A glutamine stood out at the site studied here: it sat almost at the tip of the target chain, on a short strand, with an amide able to both donate and accept hydrogen bonds. The target was an LRRcap domain-containing protein from Strongyloidea, possibly a single domain of it, and its partner was a 63-residue minibinder. All structures and binding outcomes below were predicted by computation, and none came from an assay.

Target sequence: MQVSLRNNSLKKFPKKIIGKFPKITIFNIEGNEIEEFPQEFEELTLMKGLNAANNRLSSVPEGVFNMKHLAILDLSGNLIEDVDADRLYSSCPSLVQLNMAGNPLTEDAKKRLSTSPSKPAKTILKLD

Starting binder: EFSLAELRRRLSSGGNSSGISKAEIIEIFLSFMRLRNGEGELIEIPNEDDDKEIRVEIYDDDN

Here is the predicted structure of the unmutated complex.
């Protein structure tokens, strides 16, 4: 199941979507004003592609760390300053593309994302 | 900013790892393009915050 909520001017994640589409593999919520995802988001463990670009997230949504099949993650254009890089790469070993461009990442955060020993060799990291 | 061309190029230079195939990765990118291009079914669901409806595009991919 592939689901898009792009460009809905959402301020809060509509958590009922999770119960309605429990087998989402491709999810696009790009271009909203969401500050956080609900805990129930962790239930979408079949996720392969997540686009949450251009929202108001201050951190990687906690549910992402349960998405061991995640291949494409776009968090560009958010308000994220830091990422637990080792945890992210260890939790998502299939990750092929991670887009963090347009986030106010600290220089230490950028370094950890680039040099983490857990980073899969094939992962394409976009910082700018 | 999806770059399918860059992804295809980088996948061509790497072997299979982590159990995900090149074809599956390309299909993920194409899936994002289909939803962005309005090729999905449009439905509306209630917004919890203001009782207005949220426009949802869905695509059932036979899986």
């Amino acid at each position: 199941m592939q689901v898009s909520l792009r460009n809905n001017s959402l301020k809060k994640f509509p958590k009922k979507i999770i119960g309605k589409f429990p087998k989402i593999t491709i999810f696009n919520i790009e271009g909203n004003e969401i500050e956080e995802f609900p805990q129930e988001f962790e239930e979408l463990t079949l996720m392969k592609g997540l686009n949450a670009a251009n929202n108001r997230l201050s951190s990687v949504p906690e549910g992402v760390f349960n998405m061991k099949h995640l291949a494409i993650l776009d968090l560009s254009g958010n308000l994220i300053e830091d990422v637990d890089a080792d945890r992210l790469y260890s939790s998502c070993p299939s990750l092929v593309q991670l887009n963090m461009a347009g986030n106010p990442l600290t220089e230490d955060a950028k370094k950890r994302l680039s040099t983490s020993p857990s980073k899969p060799a094939k992962t394409i990291l976009k910082l700018d | 900013e999806f770059s399918l061309a860059e992804l295809r190029r980088r996948l061509s230079s790497g072997g299979n790892s982590s159990g995900i195939s090149k074809a599956e990765i390309i299909e993920i990118f194409l899936s994002f393009m289909r939803l962005r291009n309005g090729e999905g079914e449009l439905i509306e669901i209630p917004n919890e915050d203001d009782d207005k409806e949220i426009r949802v595009e869905i695509y059932d991919d036979d899986n």

Each design was made from the best sequence so far, called the parent sequence, and compared with it. Substitutions were always in the binder.

## Design 1: I43V

I43V, in the binder's first strand, left predicted affinity about the same. Valine kept isoleucine's branched, nonpolar character with one carbon fewer. Neither version could be placed reliably on the target, so there were no contacts to compare, and Ile43 stayed.

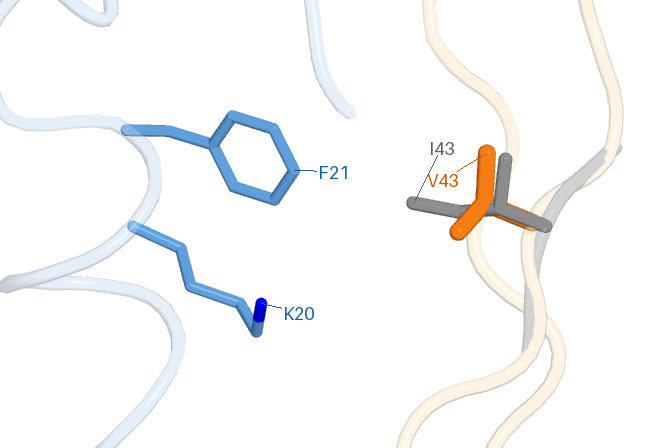
I43V is shown with target Lys20 and Phe21, with the old side chain in gray, the new one in orange and target residues in blue. Here and below, any dashes link polar atoms that lie close in one sampled model; the description keeps to bonds found in a majority of the models.

## Design 2: I25L

With I25L, in the second helix, predicted binding was stronger. The binder had lacked a well-defined placement, but now settled with Leu25 against target Val96. Leucine branches farther from the backbone than isoleucine and generally suits helices better, so it may have helped both the helix and its fit to this nonpolar spot. This design became the parent sequence.

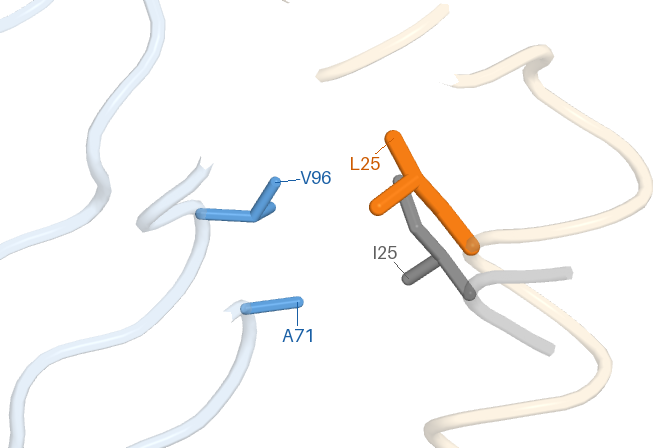
I25L is shown with target Ala71 and Val96.

## Design 3: S17V

The loop substitution S17V scored about level with the parent sequence. Ser17 had made no consistent contact, whereas valine lay against target Ser94, Val96 and Lys122. Binder Phe2 also gained packing with target Ile72 and Asp74. The added contacts brought no clear predicted benefit, and serine was retained.

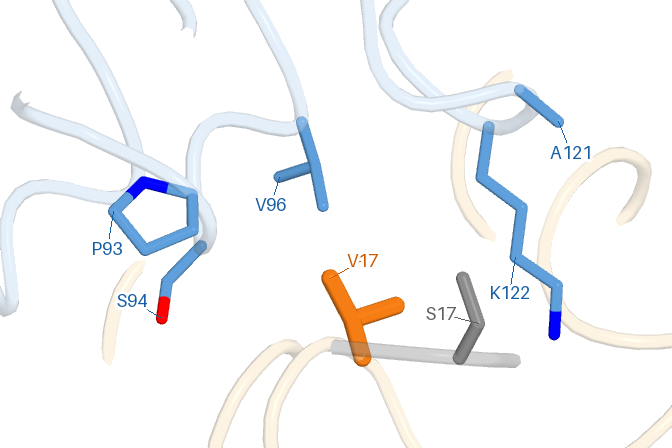
S17V appears beside target Pro93, Ser94, Val96, Ala121 and Lys122.

## Design 4: R34M

Predicted affinity decreased with R34M, in the second helix. Arg34 had formed a hydrogen bond to target Gln2, while the variant had no dependable binding geometry. Methionine is also long and flexible, but lacks arginine's charge and side-chain hydrogen-bond donors, and either loss could have mattered.

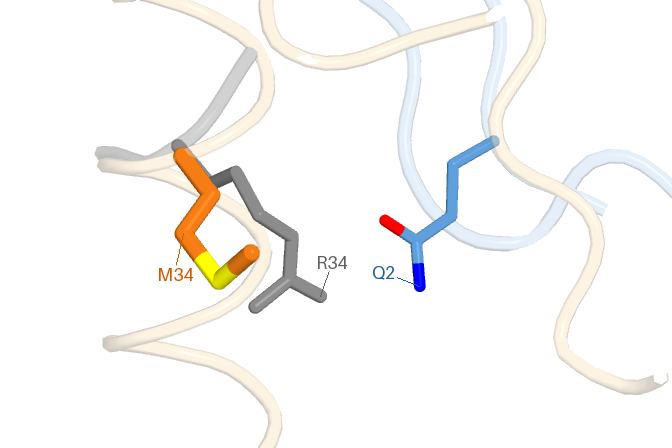
R34M is shown with target Gln2.

## Design 5: L35G

L35G, at the next helical position, scored below the parent sequence. Leu35 had rested against target Gln2, Ile26 and Asn28, bridging neighbouring strands. With glycine, the binder's placement became uncertain. Removing the side chain probably cost that packing, and glycine's flexibility may also have loosened the helix.

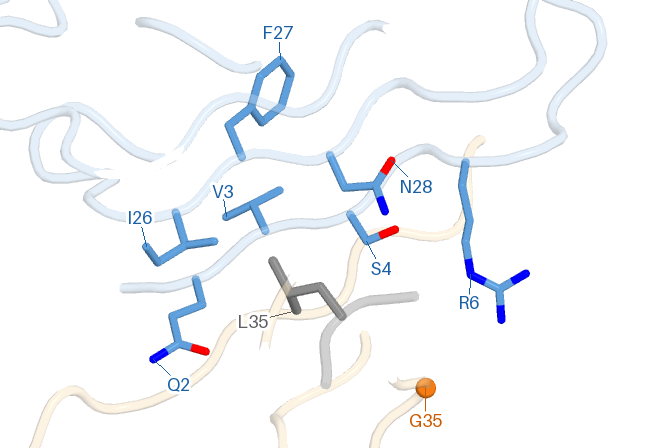
L35G is overlaid on the earlier design's pose, near target Gln2, Val3, Ser4, Ile26 and Asn28.

## Design 6: N37Y and G38E

Together, N37Y and G38E gave weaker predicted binding. Asn37, at the end of the second helix, and Gly38, in the following loop, had only grazed target Arg6, and the variant could not be positioned with confidence. Such light contacts explained little, and this design alone could not separate the two substitutions.

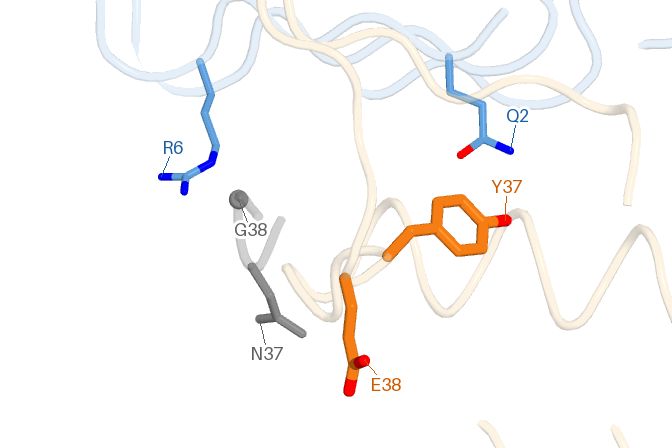
N37Y and G38E are overlaid on the earlier design's pose, with target Gln2 and Arg6.

## Design 7: G15E

G15E, in the loop between the helices, made no appreciable difference to predicted affinity. Gly15 had no persistent partner, and glutamate merely brushed target Lys122. Opposite charges often gain little from a loose encounter in water, which may explain the result. The substitution was not kept.

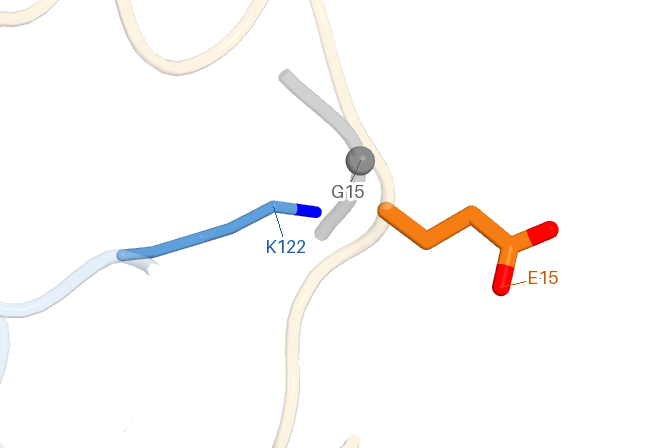
G15E appears beside target Lys122.

## Design 8: F2I and I45G

Predicted affinity decreased sharply when F2I was combined with I45G. Phe2, near the binder's amino terminus, had packed against target Gln97, Leu98, Ile124 and Lys126, while Ile45, in the first strand, had leaned on target Lys20. No reliable complex emerged for the variant. Losing a broad aromatic ring could have hurt, as could replacing a good strand former with glycine, but their shares were unknown.

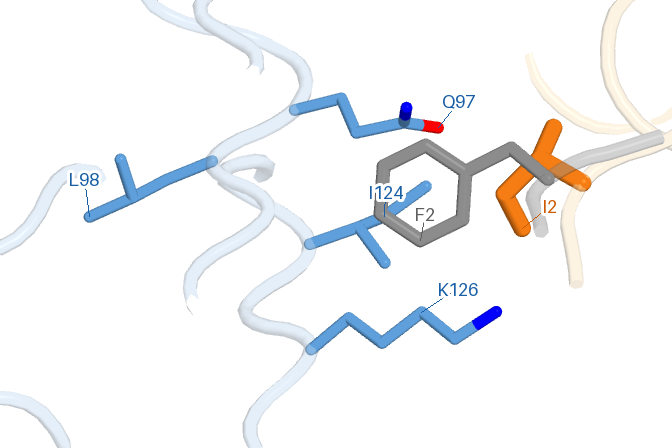
F2I is shown with target Gln97, Leu98, Ile124 and Lys126.

## Design 9: F29S

F29S, in the second helix, weakened predicted binding. The ring of Phe29 had covered target Ile72 and Gln97, and with serine the binding arrangement was unresolved. A small polar side chain presumably could not replace the ring's nonpolar contact with these strands.

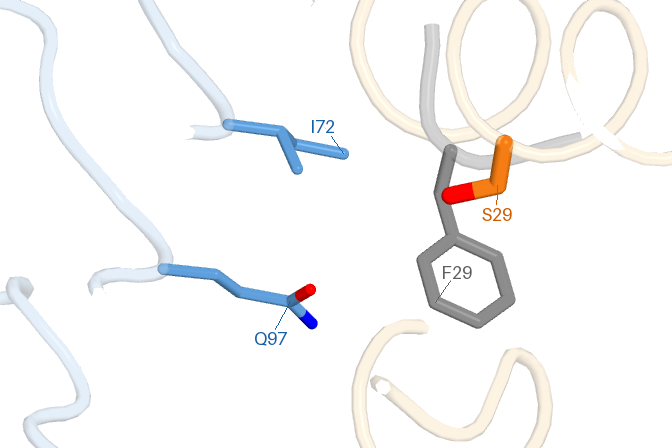
F29S is shown with target Ile72 and Gln97.

## Design 10: G38E

On its own, G38E scored far below the parent sequence. Gly38's faint contact with target Arg6 hardly accounted for this, or for the variant's uncertain placement. Glycine can adopt backbone angles that other residues resist, and the turn out of the helix may have needed them. That reading also fitted design 6, although the contacts did not show why the loss was smaller with N37Y present.

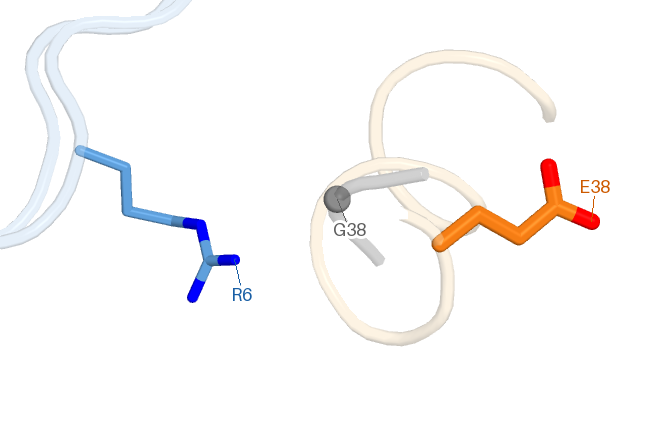
G38E appears beside target Arg6.

## Design 11: I20V and D61K

Predicted binding was weaker with the loop substitutions I20V and D61K. Ile20 had packed against target Ser94. Asp61 had lain against target Met1 and Gln2, hydrogen bonding to the Met1 backbone and to target Thr25. The variant had no trustworthy placement. Valine's shorter reach or lysine's different length and hydrogen-bonding chemistry could have been responsible, but neither was tested alone.

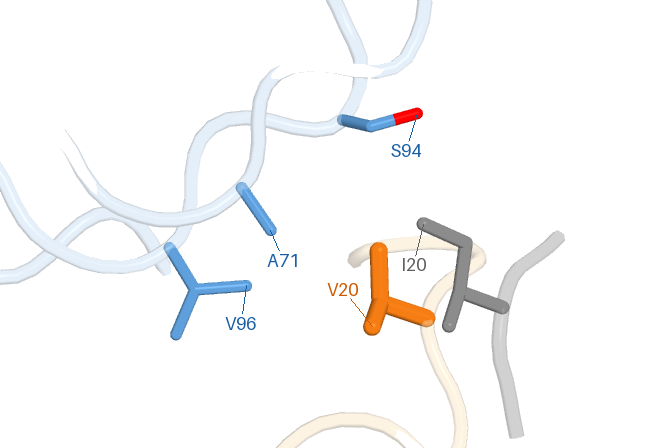
I20V is shown with target Ala71, Ser94 and Val96.

## Design 12: R34S

R34S decreased predicted affinity. In place of a complex with Arg34 hydrogen bonded to target Gln2, the prediction again gave no clear arrangement. Neither long, nonpolar methionine nor short, polar serine had matched arginine, suggesting that the position favored positive charge, or reach and polarity together.

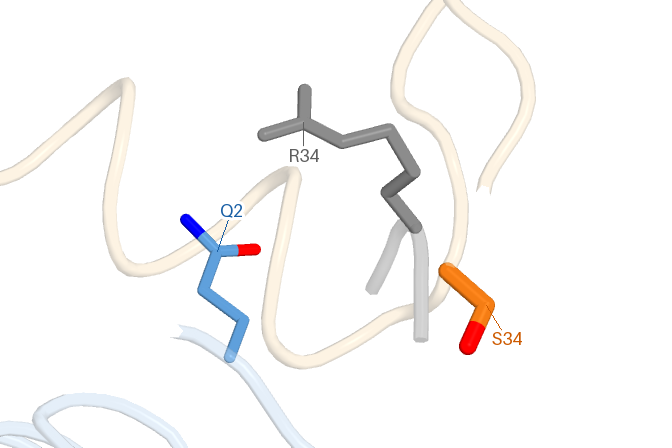
R34S appears beside target Gln2.

## Design 13: E1D

E1D, at the binder's first residue, scored below the parent sequence. Glu1 had only skimmed target Lys126, yet the aspartate variant could not be placed securely. The side chain kept its charge and lost just one methylene group, and the contacts did not explain the decrease.

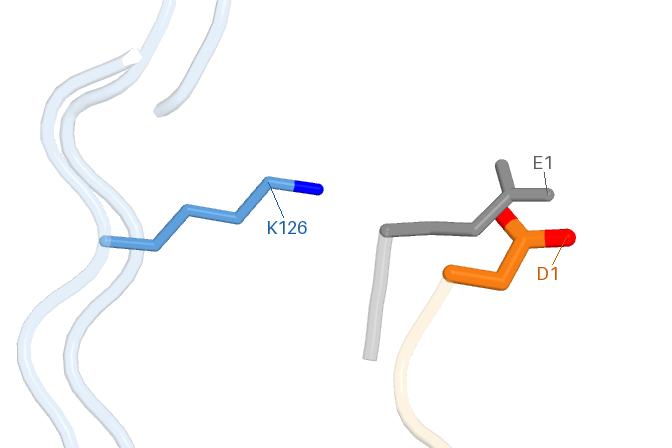
E1D is shown with target Lys126.

## Design 14: E57V and Y59N

Predicted affinity increased with E57V and Y59N, both in the second strand. Before and after, position 57 made a backbone hydrogen bond to the backbone of target Ser4, and position 59 paired likewise with target Gln2 while packing against it. Such strand pairing can survive side-chain changes, and valine's preference for strands may have steadied it, though neither substitution was isolated.

Elsewhere, binder Phe2 gained packing with target Ile72 and Asp74, and binder Ile28 shifted from target Ala71 to Ile26. Binder Leu35 lost contact with target Ile26, and Arg34 lost its hydrogen bond to target Gln2, so that bond was apparently dispensable here. Both substitutions joined I25L in the parent sequence.

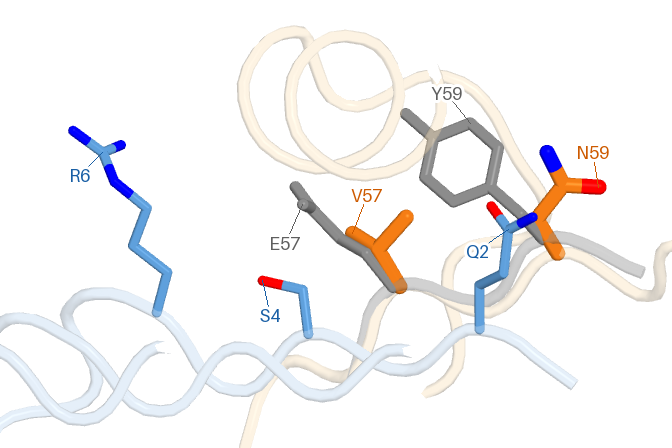
E57V and Y59N are shown with target Gln2, Ser4 and Arg6.

## Design 15: I20Y

I20Y, in the loop before the second helix, made predicted binding much stronger. In this parent sequence, Ile20 had sat against target Ala71 and Ser94. Tyrosine preserved that packing and added a hydrogen bond to the backbone of target His69. A ring tipped with a hydroxyl plausibly suited a spot offering both a packing surface and an accessible backbone group.

Binder Ser18 also gained packing and a hydrogen bond from its backbone to target Ser94, while binder Ile28 returned from target Ile26 to Ala71. The gain came despite the loss of a salt bridge from binder Glu24 to target Lys48 and a hydrogen bond from binder Ser31 to target Gln2. I20Y was carried forward.

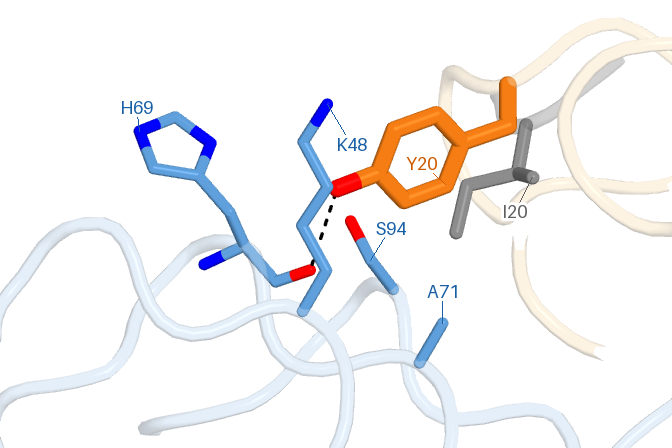
I20Y appears among target Lys48, His69, Ala71 and Ser94.

## Design 16: G15P and N59R

The pair G15P and N59R scored above the parent sequence. Proline, like glycine in this parent, made only glancing contact with target Lys122. Arg59 kept the backbone pairing and packing with target Gln2 and added a hydrogen bond to it. That bond may have helped, as may a loop stiffened by proline, but their effects could not be separated. Both were kept.

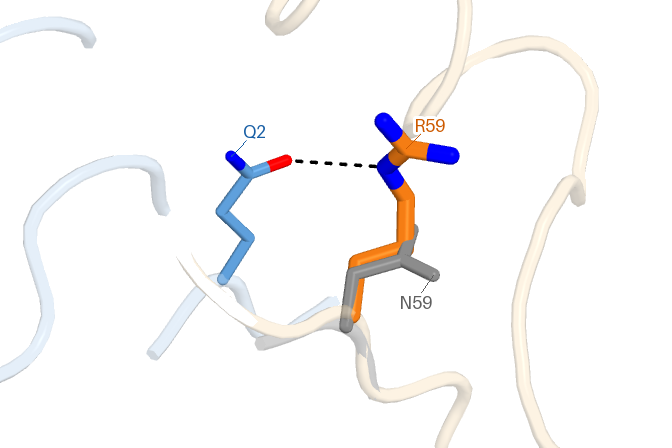
N59R is shown with target Gln2.

## The resulting binder

Design 16 was the best overall, carrying G15P, I20Y, I25L, E57V and Y59R relative to the start. Its predicted binding was far stronger than the starting binder's, and its interface was modelled with confidence.

Final binder: EFSLAELRRRLSSGPNSSGYSKAELIEIFLSFMRLRNGEGELIEIPNEDDDKEIRVVIRDDDN

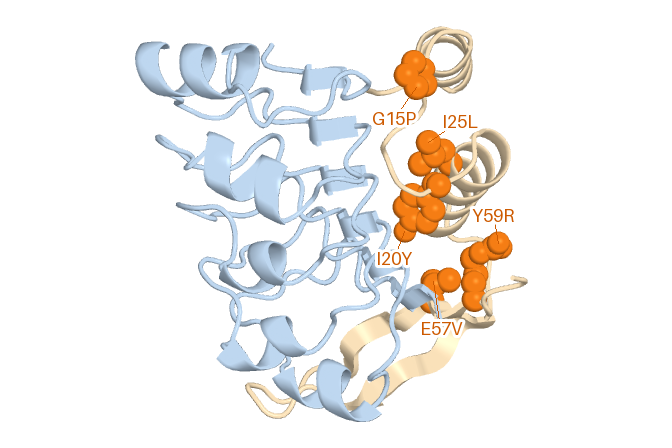
The whole final complex shows the target in pale blue and the binder in pale orange, with side chains that differ from the start as orange spheres.

## What the predictions favored

The predictions favored a helix laying nonpolar side chains across the target's strands: Leu25 on target Val96, Ile28, Phe29 and Phe32 around target Ile72, and Leu35 by target Gln2 and Ile26. Aromatic residues flanked it, with Phe2 near target Gln97 and Ile124, and Tyr20 both packing and reaching the target's His69 backbone.

They also favored a binder strand paired with the target's amino-terminal strand, with Val57 opposite target Ser4 and the long, polar Arg59 opposite target Gln2, followed by Asp61 hydrogen bonding to target Met1 and Thr25. Salt bridges joined binder Arg36 to target Glu30 and binder Glu48 to target Lys16, though neither was tested by substitution.

The changes to avoid, going by these predictions, were stripping the large side chains from binder Phe29 or Leu35, replacing Arg34 with methionine or serine, shortening Glu1, and especially putting glutamate at Gly38. The pairs F2I with I45G and I20V with D61K were also disfavored, while extra loop contacts from Glu15 or Val17 brought no clear predicted gain.